Engineer: A tryptophan in a loop is the most distinctive residue at this site on the target, a cupin domain-containing protein.

The target sequence is MKVTKKSHESFVREDAHGGSGGRKLLLADNEMKNVQGMTHGFLPAGSKFAWHNHDKLNEVMYVLKGQGTVRDEDGIYPYNVGDVFVFPEGIYHEIENTSNEEHEYMFVRVYL

The binder is a helical minibinder of 84 residues, starting as MSLEEQEERRRELARRVEELEEWVETMDPEDVDAIAKEIDRLSEALFPLLDAAKDPKLRKAILKVMYALGDAAPEFEREAEEMQ

Structure prediction before any mutation:
Amino acid sequence: MKVTKKSHESFVREDAHGGSGGRKLLLADNEMKNVQGMTHGFLPAGSKFAWHNHDKLNEVMYVLKGQGTVRDEDGIYPYNVGDVFVFPEGIYHEIENTSNEEHEYMFVRVYL
Amino acid sequence: MSLEEQEERRRELARRVEELEEWVETMDPEDVDAIAKEIDRLSEALFPLLDAAKDPKLRKAILKVMYALGDAAPEFEREAEEMQ
């Protein structure tokens, strides 16, 4: 395998209906062994990635912009720029932008 | 329950699932969005109760409901889930 570059200018932002979030797909499924995907995520002011889990995947979130909250069944945890969260397979969680600005994250999803 | 009864129950469930899938496909997009929002409201209402519950059996009961809500929400918010 050789070094592969994808230009930052080549990524196109896609937004969900209703304004509940957006993303740029950086790595798609099957581009890298064991990685289901890598995304640059956008969460509009007052929006959330609502309560859910992932089947057969572990997920890492790195905070690029903003201050908000992550919740799991045991509690609520603030996030800040530079923080890392690991969402293990099967663990229900919610990520909320409680501010008046758009927040940004890097997500990586890894197969078990 | 007999194997014959299990098989008939499975066939009946398959028919009902197919009917539900057709129903969801014909739903007004505004109705789908409204259901998704109500699921979210229920989850949000349960968080304070979960946070306050000290009894493990009570917590487990609340979590069963929350797991069901979390499993149901993606069926009505698939595009938003894909944005992660």

Analyst: All the structures and binding effects discussed here are computed, and none is measured. Each design is compared with the template, the best design so far.

Engineer: What does P74N do in the binder's third helix?

Analyst: It comes out behind in the prediction, so the starting design remains the template. Removing a proline often helps a helix, but neither version has a reliable placement on the target, so there are no contacts to explain the result.

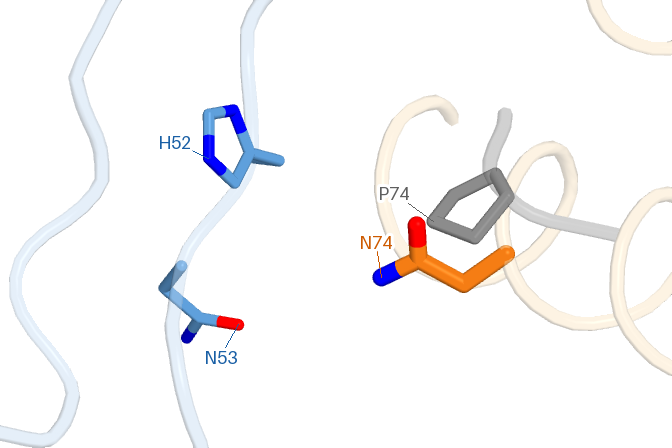
P74N near target His52 and Asn53, with the old side chain in gray, the new one in orange and target residues in blue. In every panel, a dashed line is a polar contact in that particular model; only those that persist from model to model count as bonds in the text.

Engineer: And P74N together with V32I, in the second helix?

Analyst: That pair also falls behind in the prediction and is dropped. Isoleucine adds a little hydrophobic bulk, but the binder's position is still uncertain, which leaves the cause open.

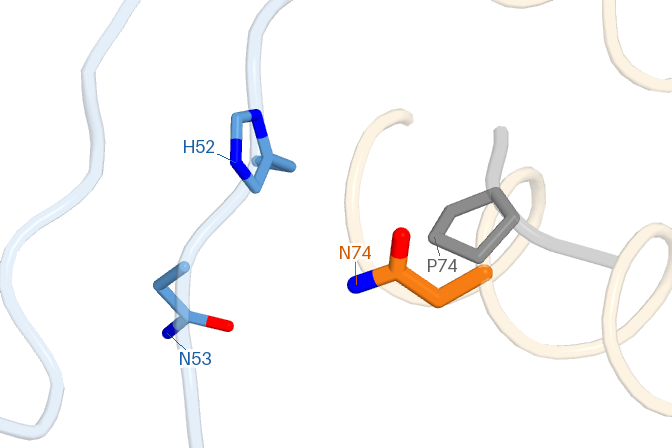
P74N with target His52 and Asn53.

Engineer: What about V32I with its neighbor D33P?

Analyst: This design comes out ahead in the prediction and becomes the template. The binder now takes a defined position, although neither new residue keeps a steady contact with the target. The benefit may be indirect, perhaps through the local shape of the second helix, and it cannot be assigned to either mutation alone.

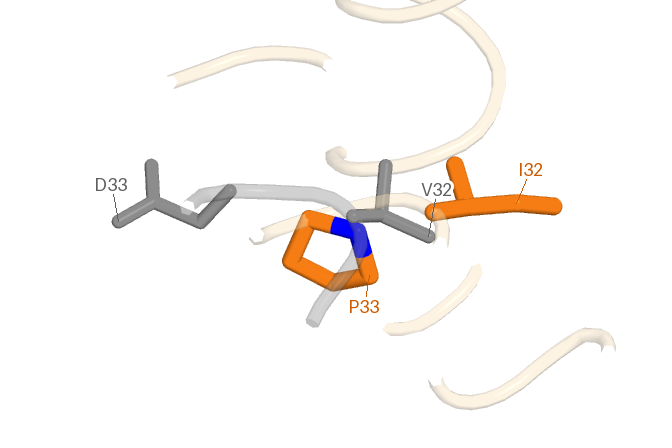
V32I and D33P, with no target residue near enough to be drawn.

Engineer: How does L50F fare, farther along that helix?

Analyst: The prediction puts it far behind. Binder Leu50 rests against target Glu73, and with phenylalanine the binder has no dependable placement. A larger, rigid ring may not fit there, and leucine stays.

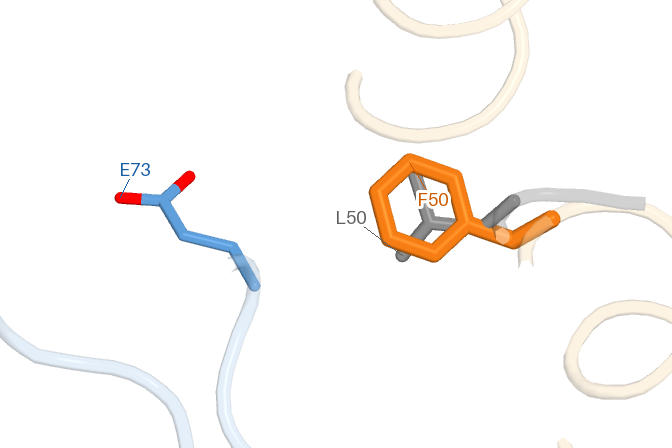
L50F beside target Glu73.

Engineer: Suppose E44K in the second helix is combined with D71N in the third.

Analyst: The pair lands far behind in the prediction, and neither is kept. Binder Glu44 forms a salt bridge with target Lys48, though it also lies near the like-charged target Glu94. Binder Asp71 hydrogen-bonds to target Tyr92 and lies against it. The mutant has no clear binding mode. Lysine could repel target Lys48, and neutral asparagine could be a poorer partner for the tyrosine, but the effects cannot be separated.

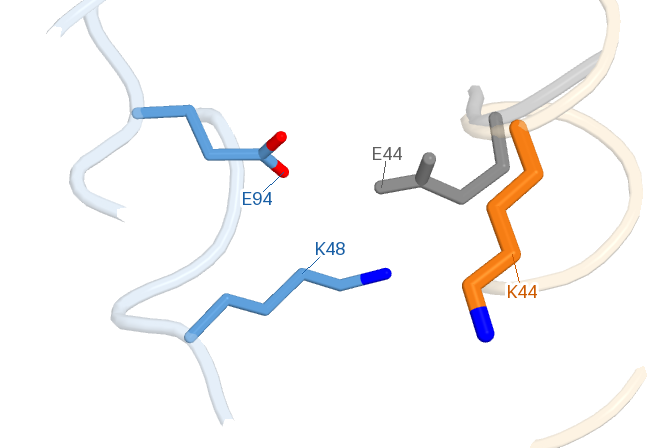
E44K laid onto the earlier design's pose, with target Lys48 and Glu94.

Engineer: What happens with F47W in the second helix?

Analyst: It comes out behind in the prediction, so the template keeps Phe47. That ring nestles against target Trp51, Arg71 and Glu94, whereas the tryptophan version has no reliable placement. The space probably suits a phenyl ring better than a bulkier indole.

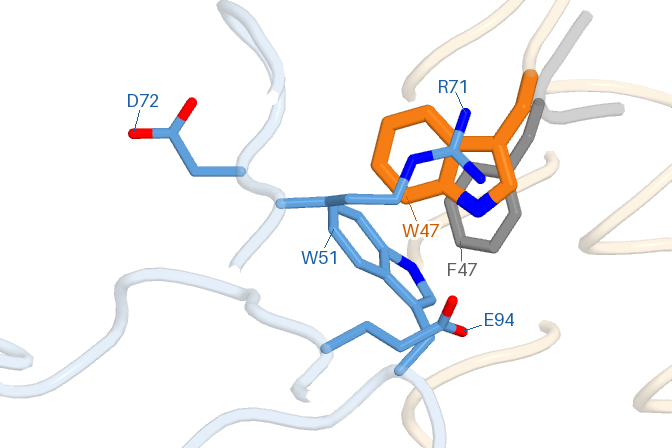
F47W among target Trp51, Arg71, Asp72 and Glu94.

Engineer: And L63F, on the third helix?

Analyst: Far behind in the prediction, and it is discarded. Binder Leu63 leans on target Glu73, as binder Leu50 does, and again phenylalanine leaves the docking uncertain. Together these designs suggest that the space around that glutamate suits leucine's shape better than a flat ring.

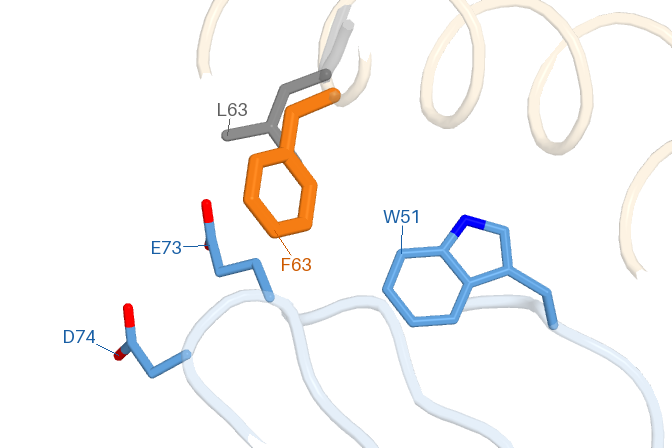
L63F with target Trp51, Glu73 and Asp74.

Engineer: What do D51R in the second helix and D71Y in the third do together?

Analyst: They leave the design far behind in the prediction, so both aspartates stay. Binder Asp51 has a salt bridge to target Arg71, and arginine would set one positive charge against another. Tyrosine in place of binder Asp71 might crowd target Tyr92, its hydrogen-bond partner. Either change could explain why no well-defined complex emerges.

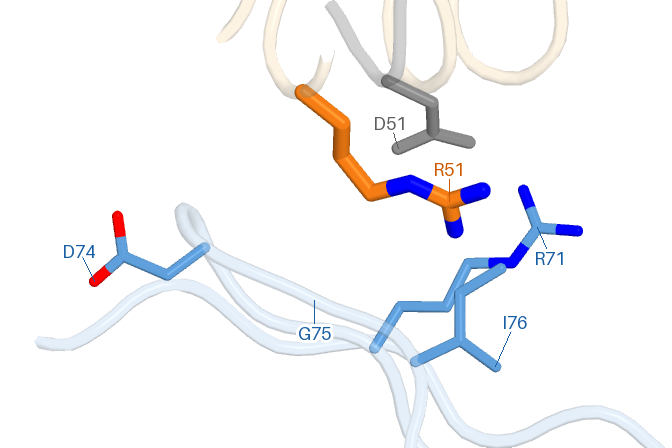
D51R with target Arg71, Asp74, Gly75 and Ile76.

Engineer: How about G70F in the third helix?

Analyst: That design trails the template in the prediction, and glycine is retained. Binder Gly70 only grazes target Trp51, His52 and Tyr92, which can look like a cavity to fill. Yet phenylalanine leaves the placement unresolved, so the helix may pass too close to the target for a large ring.

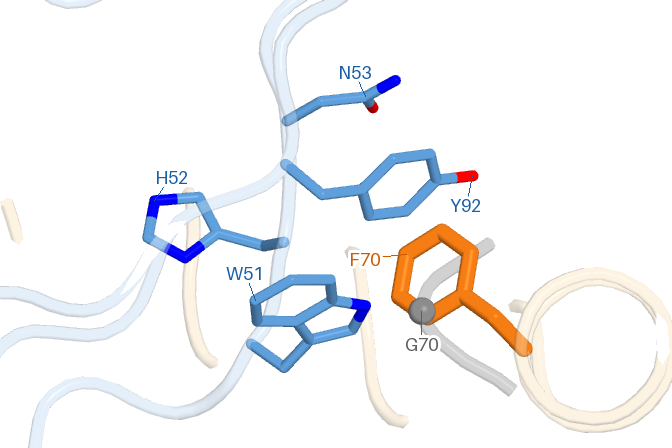
G70F with target Trp51, His52, Asn53 and Tyr92.

Engineer: What is the effect of D40N in the second helix?

Analyst: It comes out about level in the prediction, and the template keeps Asp40. That aspartate forms a salt bridge with target Lys48 but sits near the negative target Glu94, while asparagine just brushes target Ala50. The binder shifts, and its Glu81 gains packing on target Ala16 and a hydrogen bond to the backbone of target His17. The lost attraction may be offset by less repulsion and these new contacts.

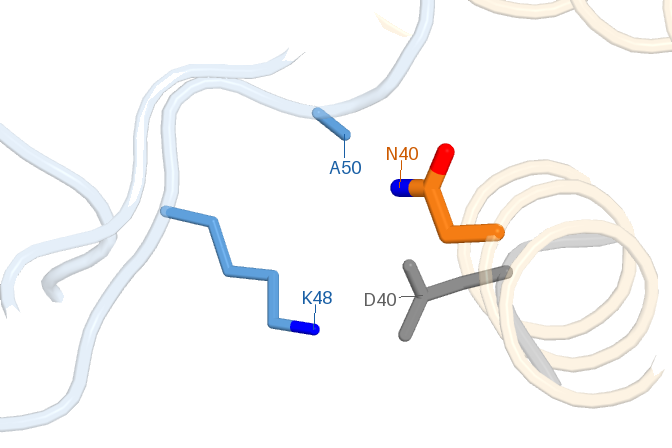
D40N near target Lys48 and Ala50.

Engineer: What does P74N do on the current template?

Analyst: Here it comes out ahead in the prediction and is carried forward. The proline hardly reaches target His52, whereas binder Asn74 hydrogen-bonds to both the backbone and side chain of target Asn53. The binder also shifts, bringing its Pro33 against target Gly18 and its Leu69 against target Trp51. Since this mutation falls behind on the starting design, its amide probably helps only once the binder is positioned to offer it a partner.

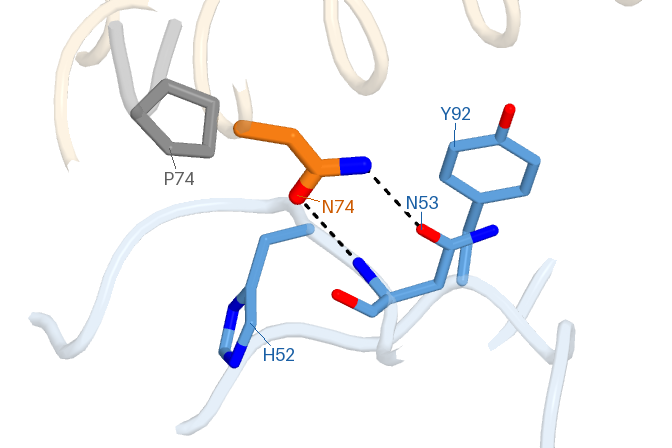
P74N with target His52, Asn53 and Tyr92.

Engineer: And I32V combined with L69H?

Analyst: The prediction places that pair far behind, and the template is unchanged. Binder Ile32 now lies against target His17, and binder Leu69 against target Trp51. Valine shortens one side chain and histidine makes the other polar, and the binder no longer has a clear placement. Lost hydrophobic packing is plausible at either position.

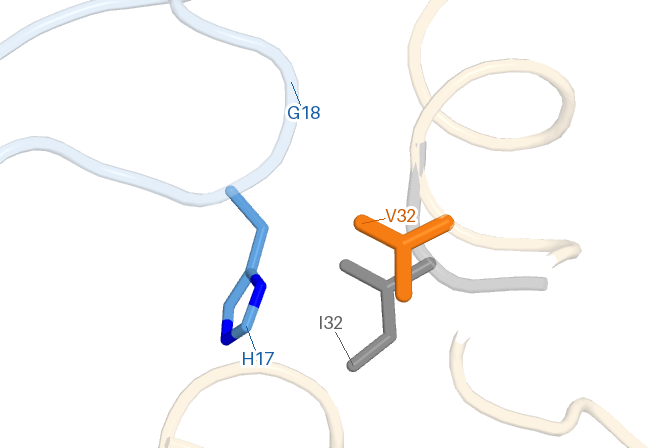
I32V beside target His17 and Gly18.

Engineer: How does the charge reversal E79R fare in the third helix?

Analyst: It moves ahead in the prediction and joins the template. The contacts do not explain why: neither side chain touches the target steadily, and binder Pro33 even loses its packing on target Gly18. An effect on overall charge or on the helix itself is possible.

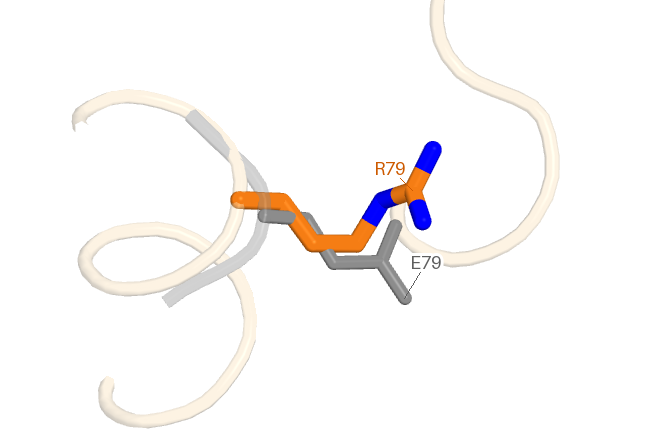
E79R, with no target residue close enough to be drawn.

Engineer: What about S43P in the second helix with E81M in the third?

Analyst: This design comes out far behind in the prediction and is set aside. Binder Ser43 hydrogen-bonds to target Glu94, while binder Glu81 only skims target Arg23. With both replaced, the docking is uncertain. Proline removes the hydroxyl and may kink the helix, but the methionine could contribute too.

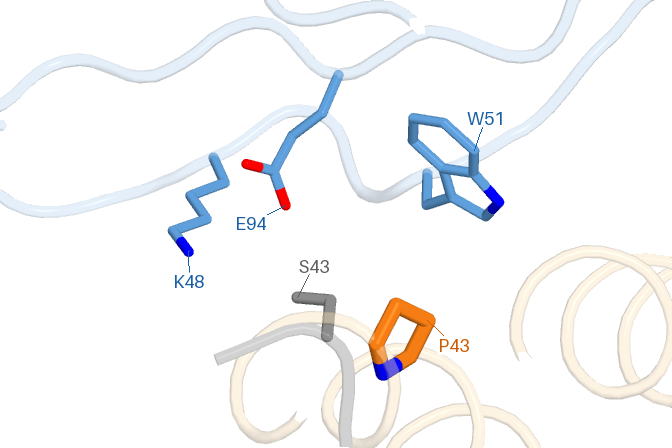
S43P with target Lys48, Trp51 and Glu94.

Engineer: And P33A with F47H, both in the second helix?

Analyst: They fall far behind in the prediction, and neither is carried forward. Binder Pro33 has only glancing contact with target His17 and Gly18, while binder Phe47 sits against target Trp51 and Arg71. The mutant lacks a dependable placement. A smaller, more polar ring may pack less well, and alanine may relax a useful backbone constraint, but this design isolates neither.

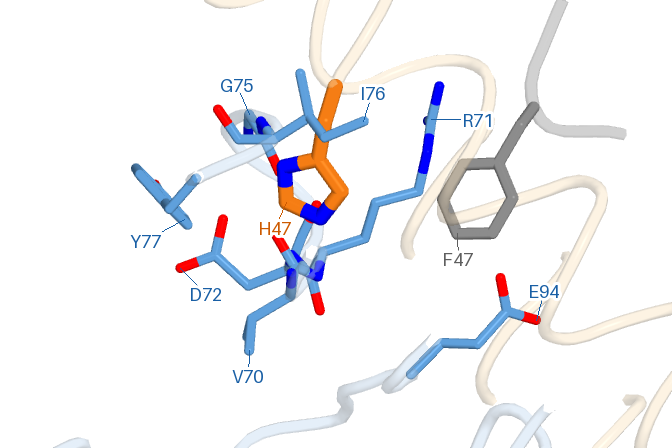
F47H laid onto the earlier design's pose, with target residues including Arg71, Asp72 and Glu94.

Engineer: What does D40N do on the template as it now stands?

Analyst: This time it comes out far behind in the prediction, so Asp40 stays in the binder. The aspartate only lightly touches target Lys48 and Ala50 here, yet asparagine leaves no well-defined complex. Those faint contacts do not explain so large a loss. A mutation tolerated on one template need not be tolerated on another.

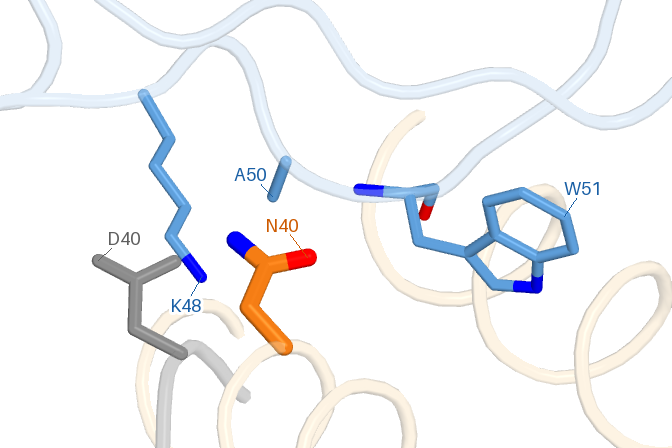
D40N laid onto the earlier design's pose, with target Lys48, Ala50 and Trp51.

Engineer: How does N74T compare?

Analyst: It ends up far behind in the prediction, and asparagine is kept. Binder Asn74's hydrogen bonds to target Asn53 give way to slight contact with target His52 and Asn53. Binder Arg59 also loses its hydrogen bond to the backbone of target Glu73. Threonine is polar too, so the amide's reach and geometry probably matter more than polarity alone.

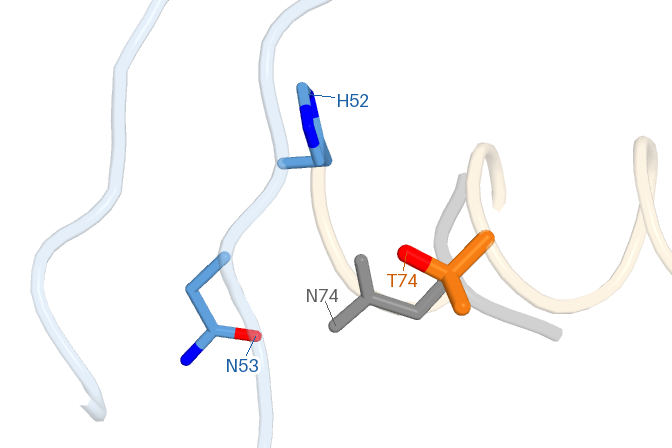
N74T beside target His52 and Asn53.

Engineer: What happens with A73S and E77F in the third helix?

Analyst: The pair comes out ahead in the prediction and gives the new template. Binder Ala73 scarcely meets target Trp51, whereas serine hydrogen-bonds to its backbone. Binder Glu77 has no lasting target contact, whereas phenylalanine settles against target Ala50. Binder Asp40 also gains packing against target Lys48. Both new side chains suit their partners, so neither gets sole credit.

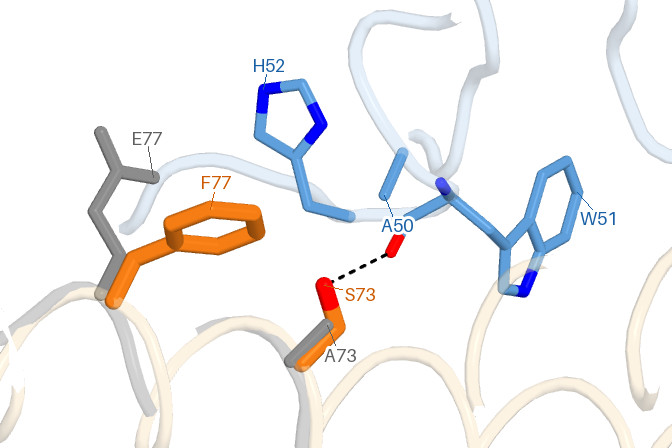
A73S and E77F with target Ala50, Trp51 and His52.

Engineer: Which design is best overall?

Analyst: That one, which comes out far ahead of the start in the prediction and has a confidently modelled interface. It carries V32I, D33P, A73S, P74N, E77F and E79R.

Its sequence is MSLEEQEERRRELARRVEELEEWVETMDPEDIPAIAKEIDRLSEALFPLLDAAKDPKLRKAILKVMYALGDASNEFFRRAEEMQ

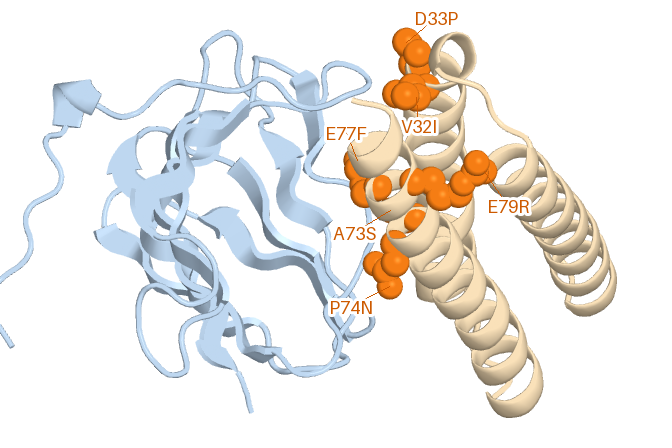
The whole final complex, with the target in pale blue, the binder in pale orange and side chains that differ from the start as orange spheres.

Engineer: So what does this target want from a binder?

Analyst: The predictions favor closely fitted hydrophobic side chains on the second and third helices. Binder Phe47, Met66 and Leu69 gather around target Trp51, with binder Phe77 on target Ala50 next door. Binder Leu63 and Tyr67 lie against target Glu73, and binder Ile32 and Pro33 meet target His17 and Gly18.

Around that packing, they favor polar groups that reach specific partners: an amide at binder position 74 for target Asn53, and small hydroxyls at binder positions 73 and 43 for the target's Trp51 backbone and Glu94. Acidic binder residues Glu44, Asp51 and Glu81 pair with target Lys48, Arg71 and Arg23, while binder Asp71 hydrogen-bonds to target Tyr92. Binder Arg59 and Gln84 add hydrogen bonds to the target's Glu73 backbone and His17. Many of these preferences rest on modelled contacts or paired mutations, so they are less certain than those for binder Phe47, Leu63 and Asn74.

In the binder, the predictions argue against larger aromatic side chains at positions 47, 50, 63 and 70, threonine at 74, and neutralizing Asp40. With the doubt that paired mutations carry, they also disfavor positive charges at 44 and 51, histidine at 47 or 69, and proline at 43.